# Fitting a nanobody to an ABM domain-containing protein

A tryptophan on a helix was the most distinctive residue of the site on this target, an ABM domain-containing protein. The site also took in neighbouring helical residues, a short loop and strands bearing arginines.

Target sequence: MYVRVTTFEVEPASLDKLSEKIVKMAPIAKALPGVLDIYVAWRSDGHGVVVAAYASEGAAMKAVARLQAVWGELAGLLKSAPRTNSYESVEHIFG

Starting nanobody: QVQLQESGGGLVQAGGSLRLSCAASGRTFSLNAMGWFRQAPGKEREFVTAINLKIGLTNYADSVKGRFTISRDNAKNTAYLQMNSLKPEDTAVYYCAGTDLIFEREEKLFDYWGQGTQVTVSS

Folding the sequences together gives this model.
Amino acid sequence: MYVRVTTFEVEPASLDKLSEKIVKMAPIAKALPGVLDIYVAWRSDGHGVVVAAYASEGAAMKAVARLQAVWGELAGLLKSAPRTNSYESVEHIFG
Amino acid sequence: QVQLQESGGGLVQAGGSLRLSCAASGRTFSLNAMGWFRQAPGKEREFVTAINLKIGLTNYADSVKGRFTISRDNAKNTAYLQMNSLKPEDTAVYYCAGTDLIFEREEKLFDYWGQGTQVTVSS
């Protein structure tokens, strides 16, 4: 199991637009092989996080190339480049 | 193919400034982001900063935020790193890196690398 955590920031006035784009782009992520789960969460101040779990590092690296279109659609709302970190050691507490 | 060439490294006293340049050549139309990594002796190479070349959004490591500024000149296919308030712990070989991906900071997702330029900050 492999986890990628991305932090992002948008203007608070853009949060409704962010929500709309996330819903619109969700099918792209659902169609990717080896994606186990993705959570997108944000605060009213515009700070947000994406937590993505993958079956393997190989699955994650393949998904990065396809998910680049999703980030391209969101780029106009972002205050700065998203910050991603990868985690190769994962404990699934409720699984 | 994309080739990257760094310049501007050197020796500077603590509190001083340096400006690094990275010129890209080759198939640069596919290049979406450029950035800098650094490697101190006996340590792993670490992310410093990156800029998306088309949108201009930037990302900084916490250790350099507020002191370093990345910029771009798309007409020259060049990225610049302005390093201010330098500290001895900034001493490292600085590598320019590039990727076809839009927003990345992890070393393994950068495909193009310069040969590195030495920055030494004396106390």
């Amino acid at each position: 199991m492999y986890v990628r955590v991305t932090t992002f920031e948008v203007e608070p006035a853009s949060l409704d637009k962010l929500s709309e784009k996330i819903v619109k782009m969700a099918p792209i992520a659902k169609a990717l092989p080896g994606v186990l789960d993705i959570y997108v969460a944000w605060r009213s101040d515009g700070h947000g996080v994406v937590v993505a779990a993958y079956a393997s590092e190989g699955a994650a690296m393949k998904a990065v190339a396809r998910l680049q279109a999703v980030w391209g659609e969101l780029a106009g709302l972002l205050k700065s480049a998203p910050r991603t970190n990868s985690y190769e050691s994962v404990e699934h507490i409720f699984g | 193919q994309v080739q990257l060439q760094e310049s501007g490294g050197g020796l500077v006293q603590a509190g001083g400034s340096l400006r690094l340049s990275c010129a890209a050549s080759g198939r640069t139309f596919s290049l979406n982001a450029m950035g800098w990594f650094r490697q101190a002796p006996g340590k792993e190479r670490e992310f410093v900063t990156a800029i998306n070349l088309k949108i201009g959004l930037t990302n900084y490591a916490d250790s350099v935020k507020g002191r370093f500024t990345i910029s771009r000149d798309n007409a020259k296919n060049t990225a610049y790193l302005q390093m201010n308030s330098l500290k001895p712990e900034d001493t490292a070989v600085y590598y320019c890196a590039g990727t076809d991906l839009i927003f990345e900071r992890e070393e393994k997702l950068f495909d193009y690398w310069g040969q590195g330029t030495q920055v030494t900050v004396s106390s």

Numbering runs sequentially along each chain and follows no antibody scheme, and every substitution was in the nanobody. All structures and binding outcomes were predicted by computer, not measured.

## 1. Ile102Gln/Lys108His

The CDR3 pair Ile102Gln/Lys108His was predicted to weaken binding relative to the starting design. Ile102 had rested against target Gln68 and hydrogen-bonded to it through the backbone. Lys108 had formed a salt bridge with target Glu57, bonded to Tyr2 and touched Met61. The variant could not be placed reliably. A shorter, mostly neutral histidine would probably lose the salt bridge, but neither substitution was isolated.

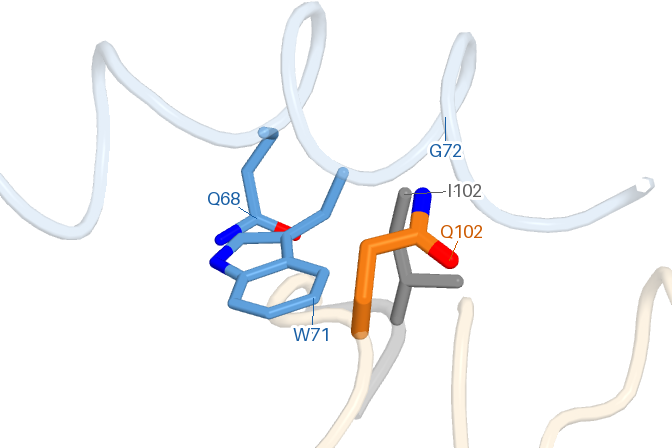
Ile102Gln, with the old side chain gray, the new one orange, and target Gln68, Trp71 and Gly72 blue. Only one of the repeated predictions is pictured each time, with dashes for its possible hydrogen bonds; the description keeps to bonds found in a majority of the models.

## 2. Leu57Arg/Leu109Phe

Leu57Arg/Leu109Phe ranked far worse than the start. In CDR2, Leu57 had nestled against the target loop at Leu78, Ser80 and Ala81, while Leu109 in CDR3 had met target Met61. No trustworthy arrangement emerged, so this variant could not show whether the added charge or the aromatic bulk mattered more.

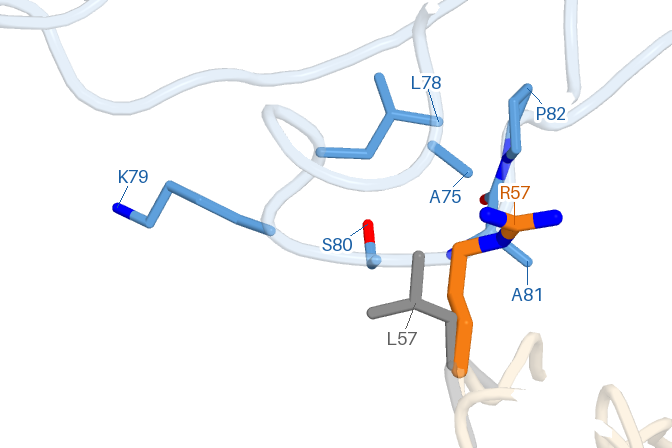
Leu57Arg laid onto the earlier design's pose, beside target Ala75 and Leu78 through Pro82.

## 3. Ile102Leu/Arg105Ile

With Ile102Leu/Arg105Ile the modelled interface improved, and this became the best design so far. Leu102 kept the contacts with target Gln68 and also reached Trp71. Arg105 had lain against target Arg83 and Thr84, bringing positive charges together, whereas Ile105 covered the same residues without a charge. The backbone of binder Tyr60 gained a hydrogen bond to target Arg83, though some packing on Ala75 and Met61 was lost. Relief of repulsion and the new tryptophan contact were both plausible contributors.

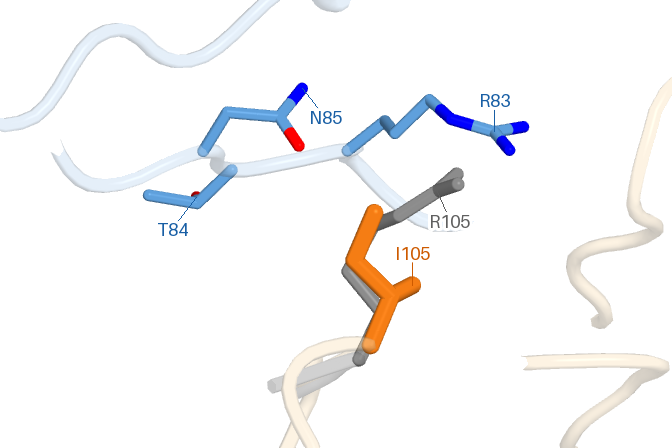
Arg105Ile beside target Arg83, Thr84 and Asn85.

## 4. Leu109Val

Added to that design, Leu109Val was predicted to destabilize the complex. Leucine had leaned on target Met61, but the shorter valine only grazed Met61 and Val64. Contacts shifted elsewhere too, with binder Glu104 replacing Leu101 against target Val64. Valine probably lacked the reach to cover this nonpolar patch.

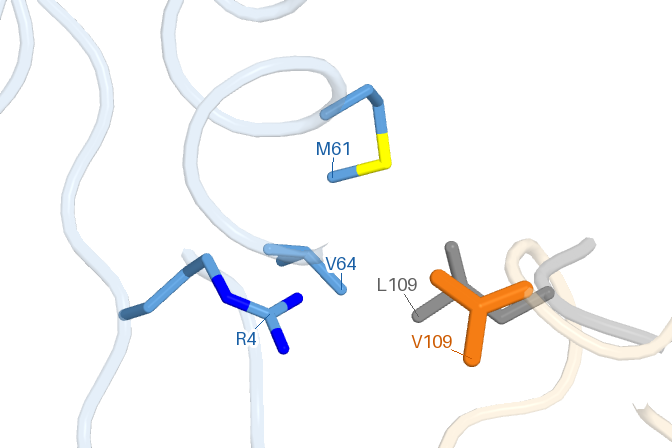
Leu109Val with target Arg4, Met61 and Val64.

## 5. Leu102Val

The Leu102Val variant was expected to be a much weaker binder than the best design so far. Valine preserved the backbone hydrogen bond and packing with target Gln68 but no longer reached Trp71. Like the original isoleucine, valine branches next to the backbone. Leucine branches one carbon farther out, which apparently carried its methyl groups to the indole ring.

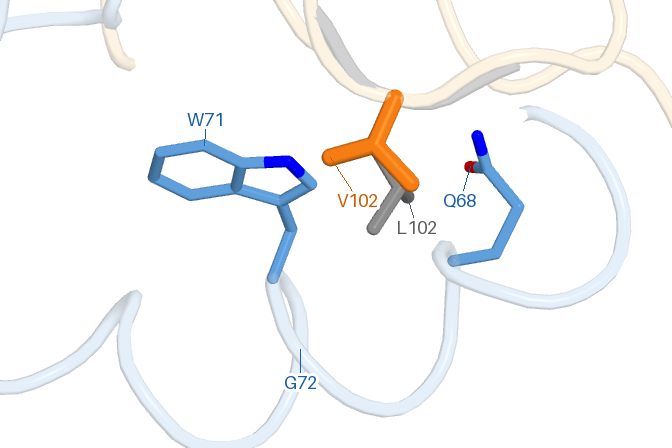
Leu102Val near target Gln68, Trp71 and Gly72.

## 6. Leu57Arg

On its own, Leu57Arg was predicted to weaken binding sharply. Leucine had fitted against target Leu78, Ser80 and Ala81, and with arginine the complex had no dependable geometry. A long, charged side chain seemed ill suited to this spot, and could by itself have accounted for the outcome of variant 2.

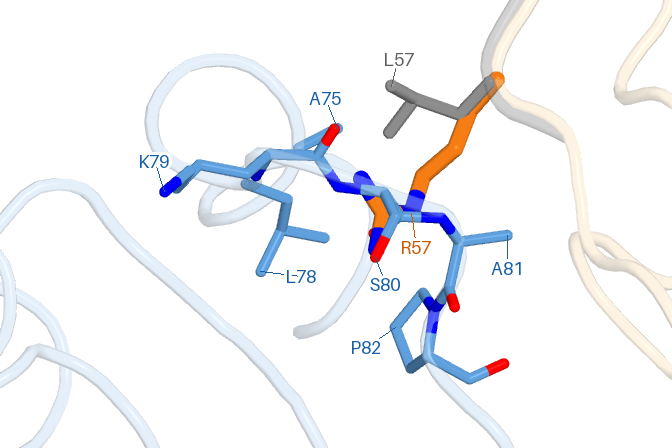
Leu57Arg superimposed on the earlier design's pose, with target Ala75 and Leu78 through Pro82.

## 7. Ile55Thr/Leu102Gln

The modelled interface deteriorated with Ile55Thr/Leu102Gln. In CDR2, Ile55 had sat against target Ala75, which threonine scarcely reached. Gln102 kept the backbone bond to target Gln68 but lost leucine's packing on Gln68 and Trp71, and binder Phe103 also came away from that tryptophan. Both substitutions put polar groups where nonpolar contact had been, so either could have contributed.

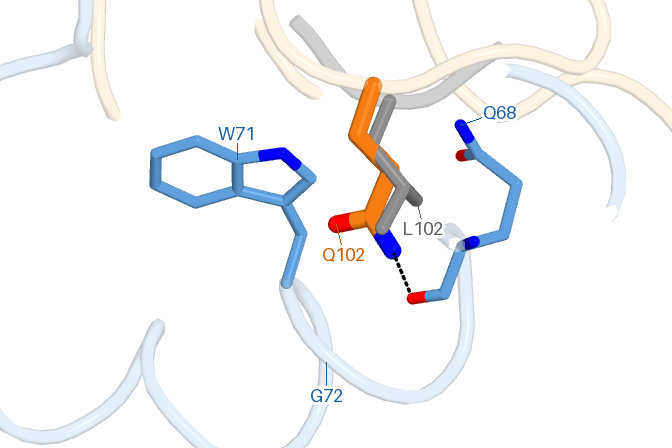
Leu102Gln alongside target Gln68, Trp71 and Gly72.

## 8. Glu104Trp/Leu109Glu

Glu104Trp/Leu109Glu ranked worse than the best design so far. The salt bridge to target Arg4 passed from binder position 104 to Glu109, and Trp104 settled against target Ala81. Leucine's contact with target Met61 disappeared, as did hydrogen bonds from binder Asn59 and Tyr60 to target Pro82 and Arg83. Relocating the charge pair apparently did not make up for the other changes.

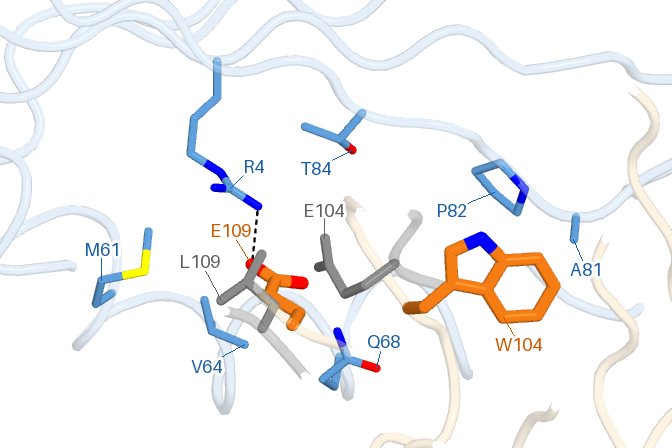
Glu104Trp/Leu109Glu among target Arg4, Met61, Val64, Gln68, Ala81, Pro82 and Thr84.

## 9. Leu57Val

Leu57Val was predicted to destabilize the complex severely. Leucine's fit against target Leu78, Ser80 and Ala81 gave way to an uncertain placement of the nanobody. Since valine is also nonpolar, the loop seemed to demand a particular length or shape as well as hydrophobicity.

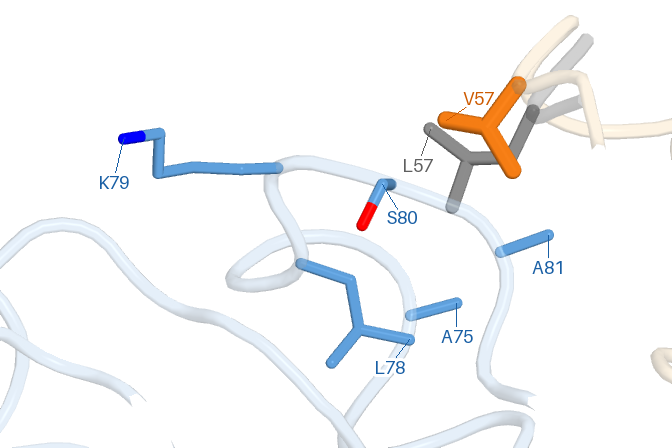
Leu57Val with target Ala75 and Leu78 through Ala81.

## 10. Asn59Tyr

Asn59Tyr in CDR2 was expected to give a weaker binder. Asparagine had hydrogen-bonded to the target backbone at Ala81 and Pro82. Tyrosine spread over Ala81, Pro82 and Arg83 but kept only the Pro82 bond, and binder Tyr60 lost its bond to target Arg83. A compact amide probably suited this exposed backbone better than a large ring.

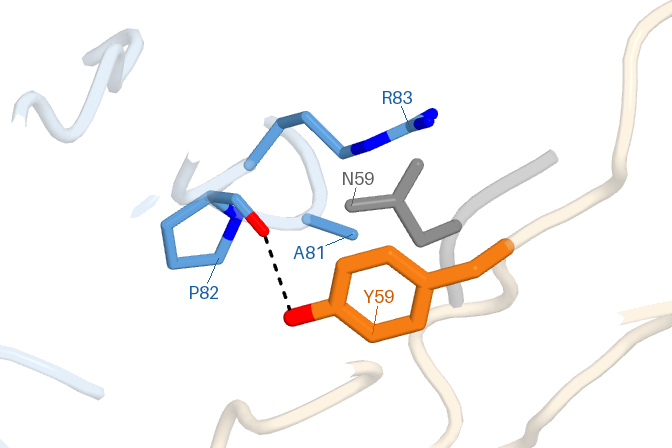
Asn59Tyr beside target Ala81, Pro82 and Arg83.

## 11. Ile105Met

Ile105Met left predicted binding essentially unchanged and was not carried forward. Methionine stayed against target Arg83 but lost Thr84, while binder Phe103 regained target Ala75. The position seemed to accept uncharged, nonpolar side chains of different shapes.

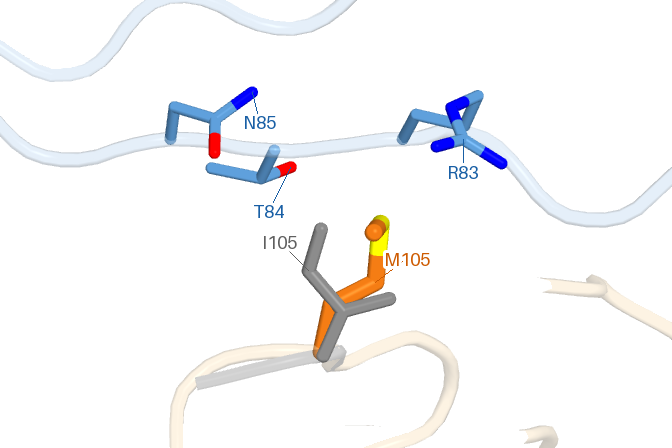
Ile105Met near target Arg83, Thr84 and Asn85.

## 12. Phe103Met

Phe103Met ranked about level with the best design so far, so phenylalanine stayed. The ring had touched target Trp71, Ala81 and Pro82. Methionine exchanged Ala81 for Ala75 and added a backbone hydrogen bond to Gln68, amid mixed gains and losses elsewhere. An aromatic ring was apparently not required beside the tryptophan.

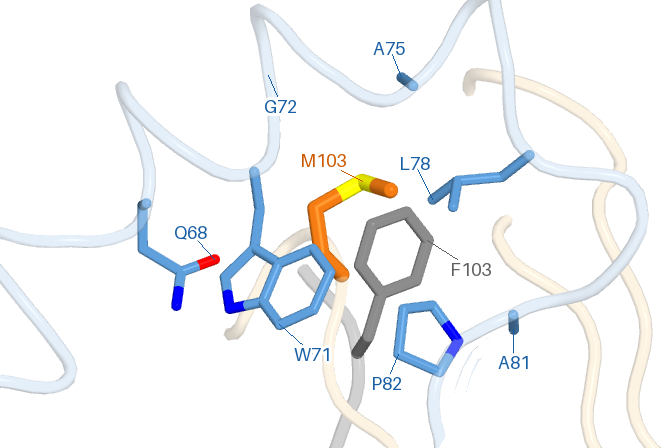
Phe103Met among target Gln68, Trp71, Gly72, Ala75, Leu78, Ala81 and Pro82.

## 13. Leu57Ile

With Leu57Ile the modelled interface deteriorated greatly. No convincing arrangement replaced leucine's contacts with target Leu78, Ser80 and Ala81. Isoleucine matches leucine in size and is similarly hydrophobic, so its branch close to the backbone, shared with valine, was the likely difficulty.

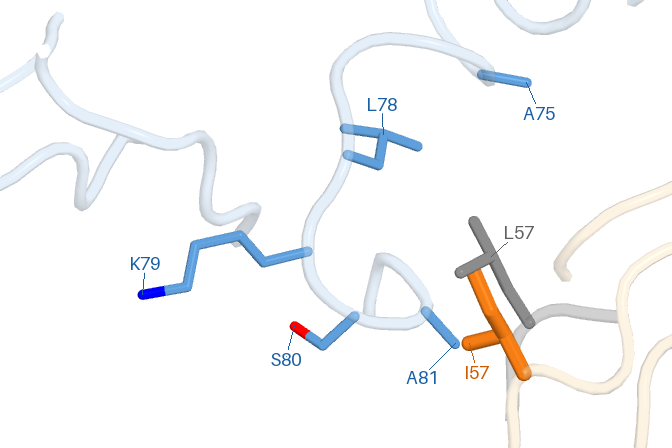
Leu57Ile beside target Ala75 and Leu78 through Ala81.

## 14. Leu102Val/Lys108Trp

Leu102Val/Lys108Trp was predicted to weaken binding. Val102 lost target Trp71 and only brushed Gln68. Trp108 gave up lysine's polar links to target Tyr2 and Glu57, instead covering Met61 and Val64 and hydrogen-bonding to Ser86. The setback was smaller than with Leu102Val alone, hinting at some compensation, but Lys108Trp was never tried separately.

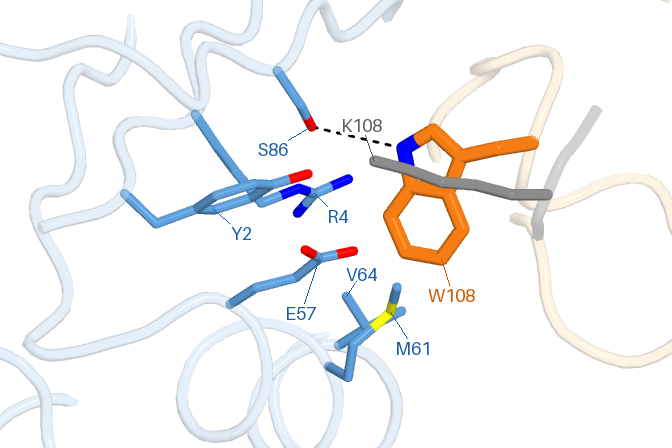
Lys108Trp with target Tyr2, Arg4, Glu57, Met61, Val64 and Ser86.

## 15. Thr58Leu

The CDR2 substitution Thr58Leu ranked worse. Threonine and leucine made the same main-chain hydrogen bond with the backbone of target Ala81, so the contacts did not explain the difference.

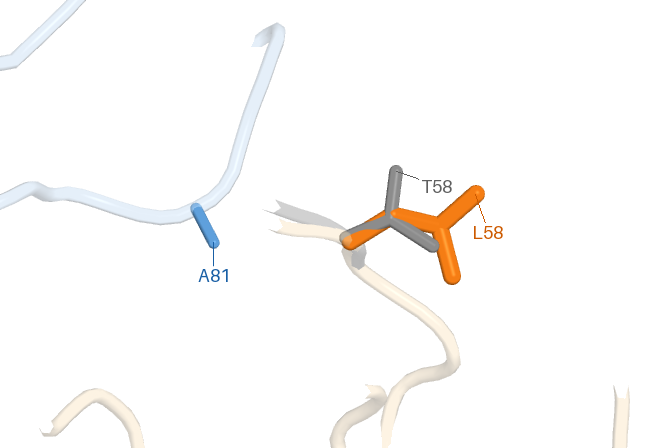
Thr58Leu next to target Ala81.

## 16. Leu101Ile

Leu101Ile in CDR3 was predicted to stabilize the complex and joined the best design so far. Leucine had touched target Val64 and Gln68, and isoleucine kept only Val64. Elsewhere, binder Phe47 and Asn59 closed onto target Arg83, and binder Phe103 reached target Gly72. Hydrogen bonds from binder Asn59 and Tyr60 to target Pro82 and Arg83 were lost, along with the contact between binder Ile55 and target Ala75. Similar shifts had accompanied poorer variants, leaving the cause unclear.

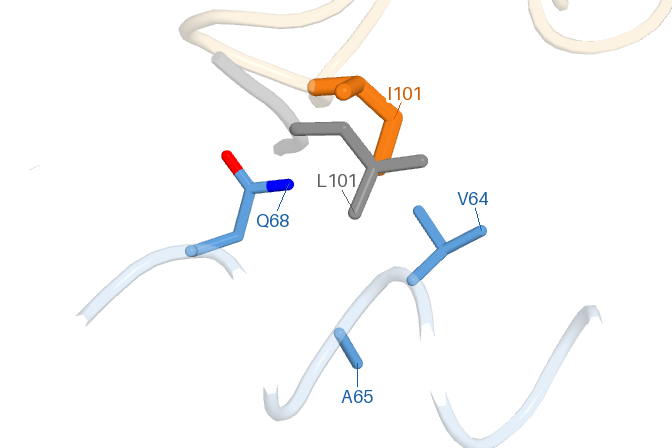
Leu101Ile near target Val64, Ala65 and Gln68.

## 17. Ile101Asn

Ile101Asn was predicted to strengthen binding further and was carried forward. Isoleucine had rested on target Val64, whereas asparagine hardly met Val64 or Gln68, and binder Glu106 lost its packing on target Asn85. No new contact accounted for the gain. Withdrawing from the helix may have let the rest of CDR3 settle more comfortably.

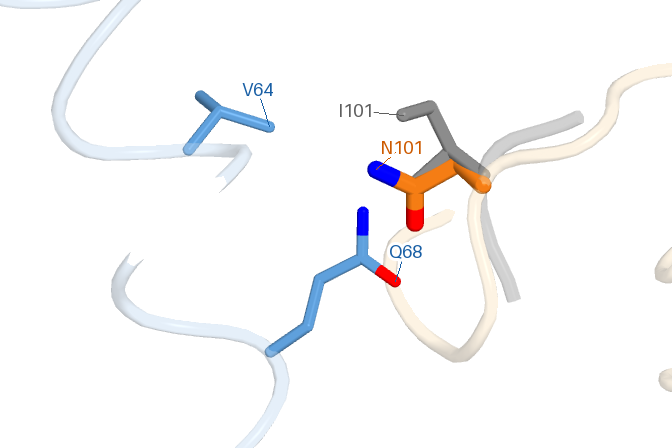
Ile101Asn beside target Val64 and Gln68.

## 18. Leu57Phe/Leu109Trp

The Leu57Phe/Leu109Trp variant was expected to be a far weaker binder than the best design so far. Phe57 added target Lys79 to leucine's loop contacts. Leu109 by now only skimmed the target, while Trp109 pressed against Tyr2, Arg4, Ala60, Met61 and Val64 and bonded to Ser86. However, binder Thr58 and Asn59 lost their hydrogen bonds to target Ala81, although others formed with Pro82 and Arg83. The added bulk may have pushed CDR2 out of register, but neither substitution was isolated.

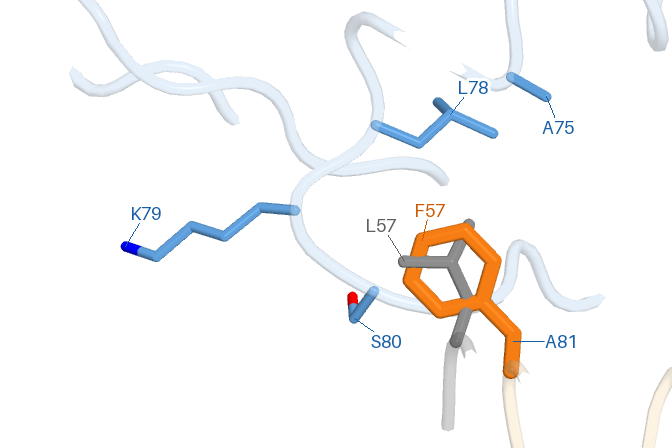
Leu57Phe with target Ala75 and Leu78 through Ala81.

## The final design and what the target favored

The best design overall was variant 17, carrying Leu101Asn/Ile102Leu/Arg105Ile relative to the start. It ranked far better than the starting nanobody, and its interface was predicted with moderate confidence.

Final nanobody: QVQLQESGGGLVQAGGSLRLSCAASGRTFSLNAMGWFRQAPGKEREFVTAINLKIGLTNYADSVKGRFTISRDNAKNTAYLQMNSLKPEDTAVYYCAGTDNLFEIEEKLFDYWGQGTQVTVSS

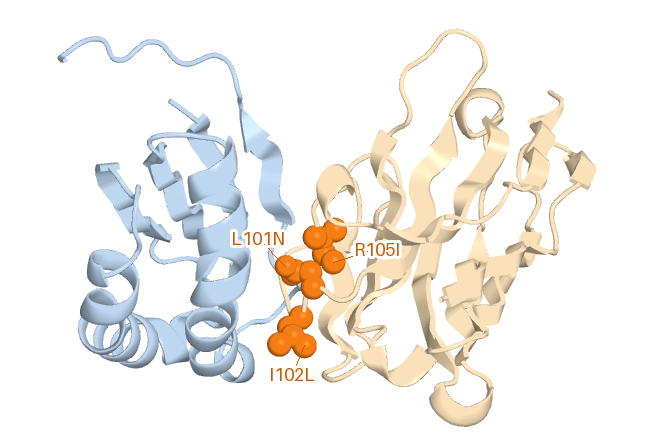
The whole final complex, with the target pale blue, the binder pale orange and side chains that differ from the start as orange spheres.

Along the target helix bearing Gln68 and Trp71, the predictions favored leucine at binder position 102, phenylalanine or methionine at 103, and a lightly engaged asparagine at 101. Leu102 touched only target Gln68 in the final model, where binder Phe103 and Glu104 met the tryptophan, so its earlier reach remained a tentative explanation.

At the target loop, the preference was specifically for leucine at binder position 57, with Thr58 and Asn59 bonding to the backbone of target Ala81. Beside target Arg83, an uncharged isoleucine or methionine suited position 105. The favored design also retained complementary charges, with binder Glu104 and Glu106 facing target Arg4 and binder Lys108 facing target Glu57.

The predictions argued against arginine, valine or isoleucine at binder position 57, leucine at 58, tyrosine at 59, and valine at 102 or 109. Large aromatic replacements often added contacts, yet no variant carrying one ranked better, which suggested that shape and charge matching mattered more here than sheer coverage.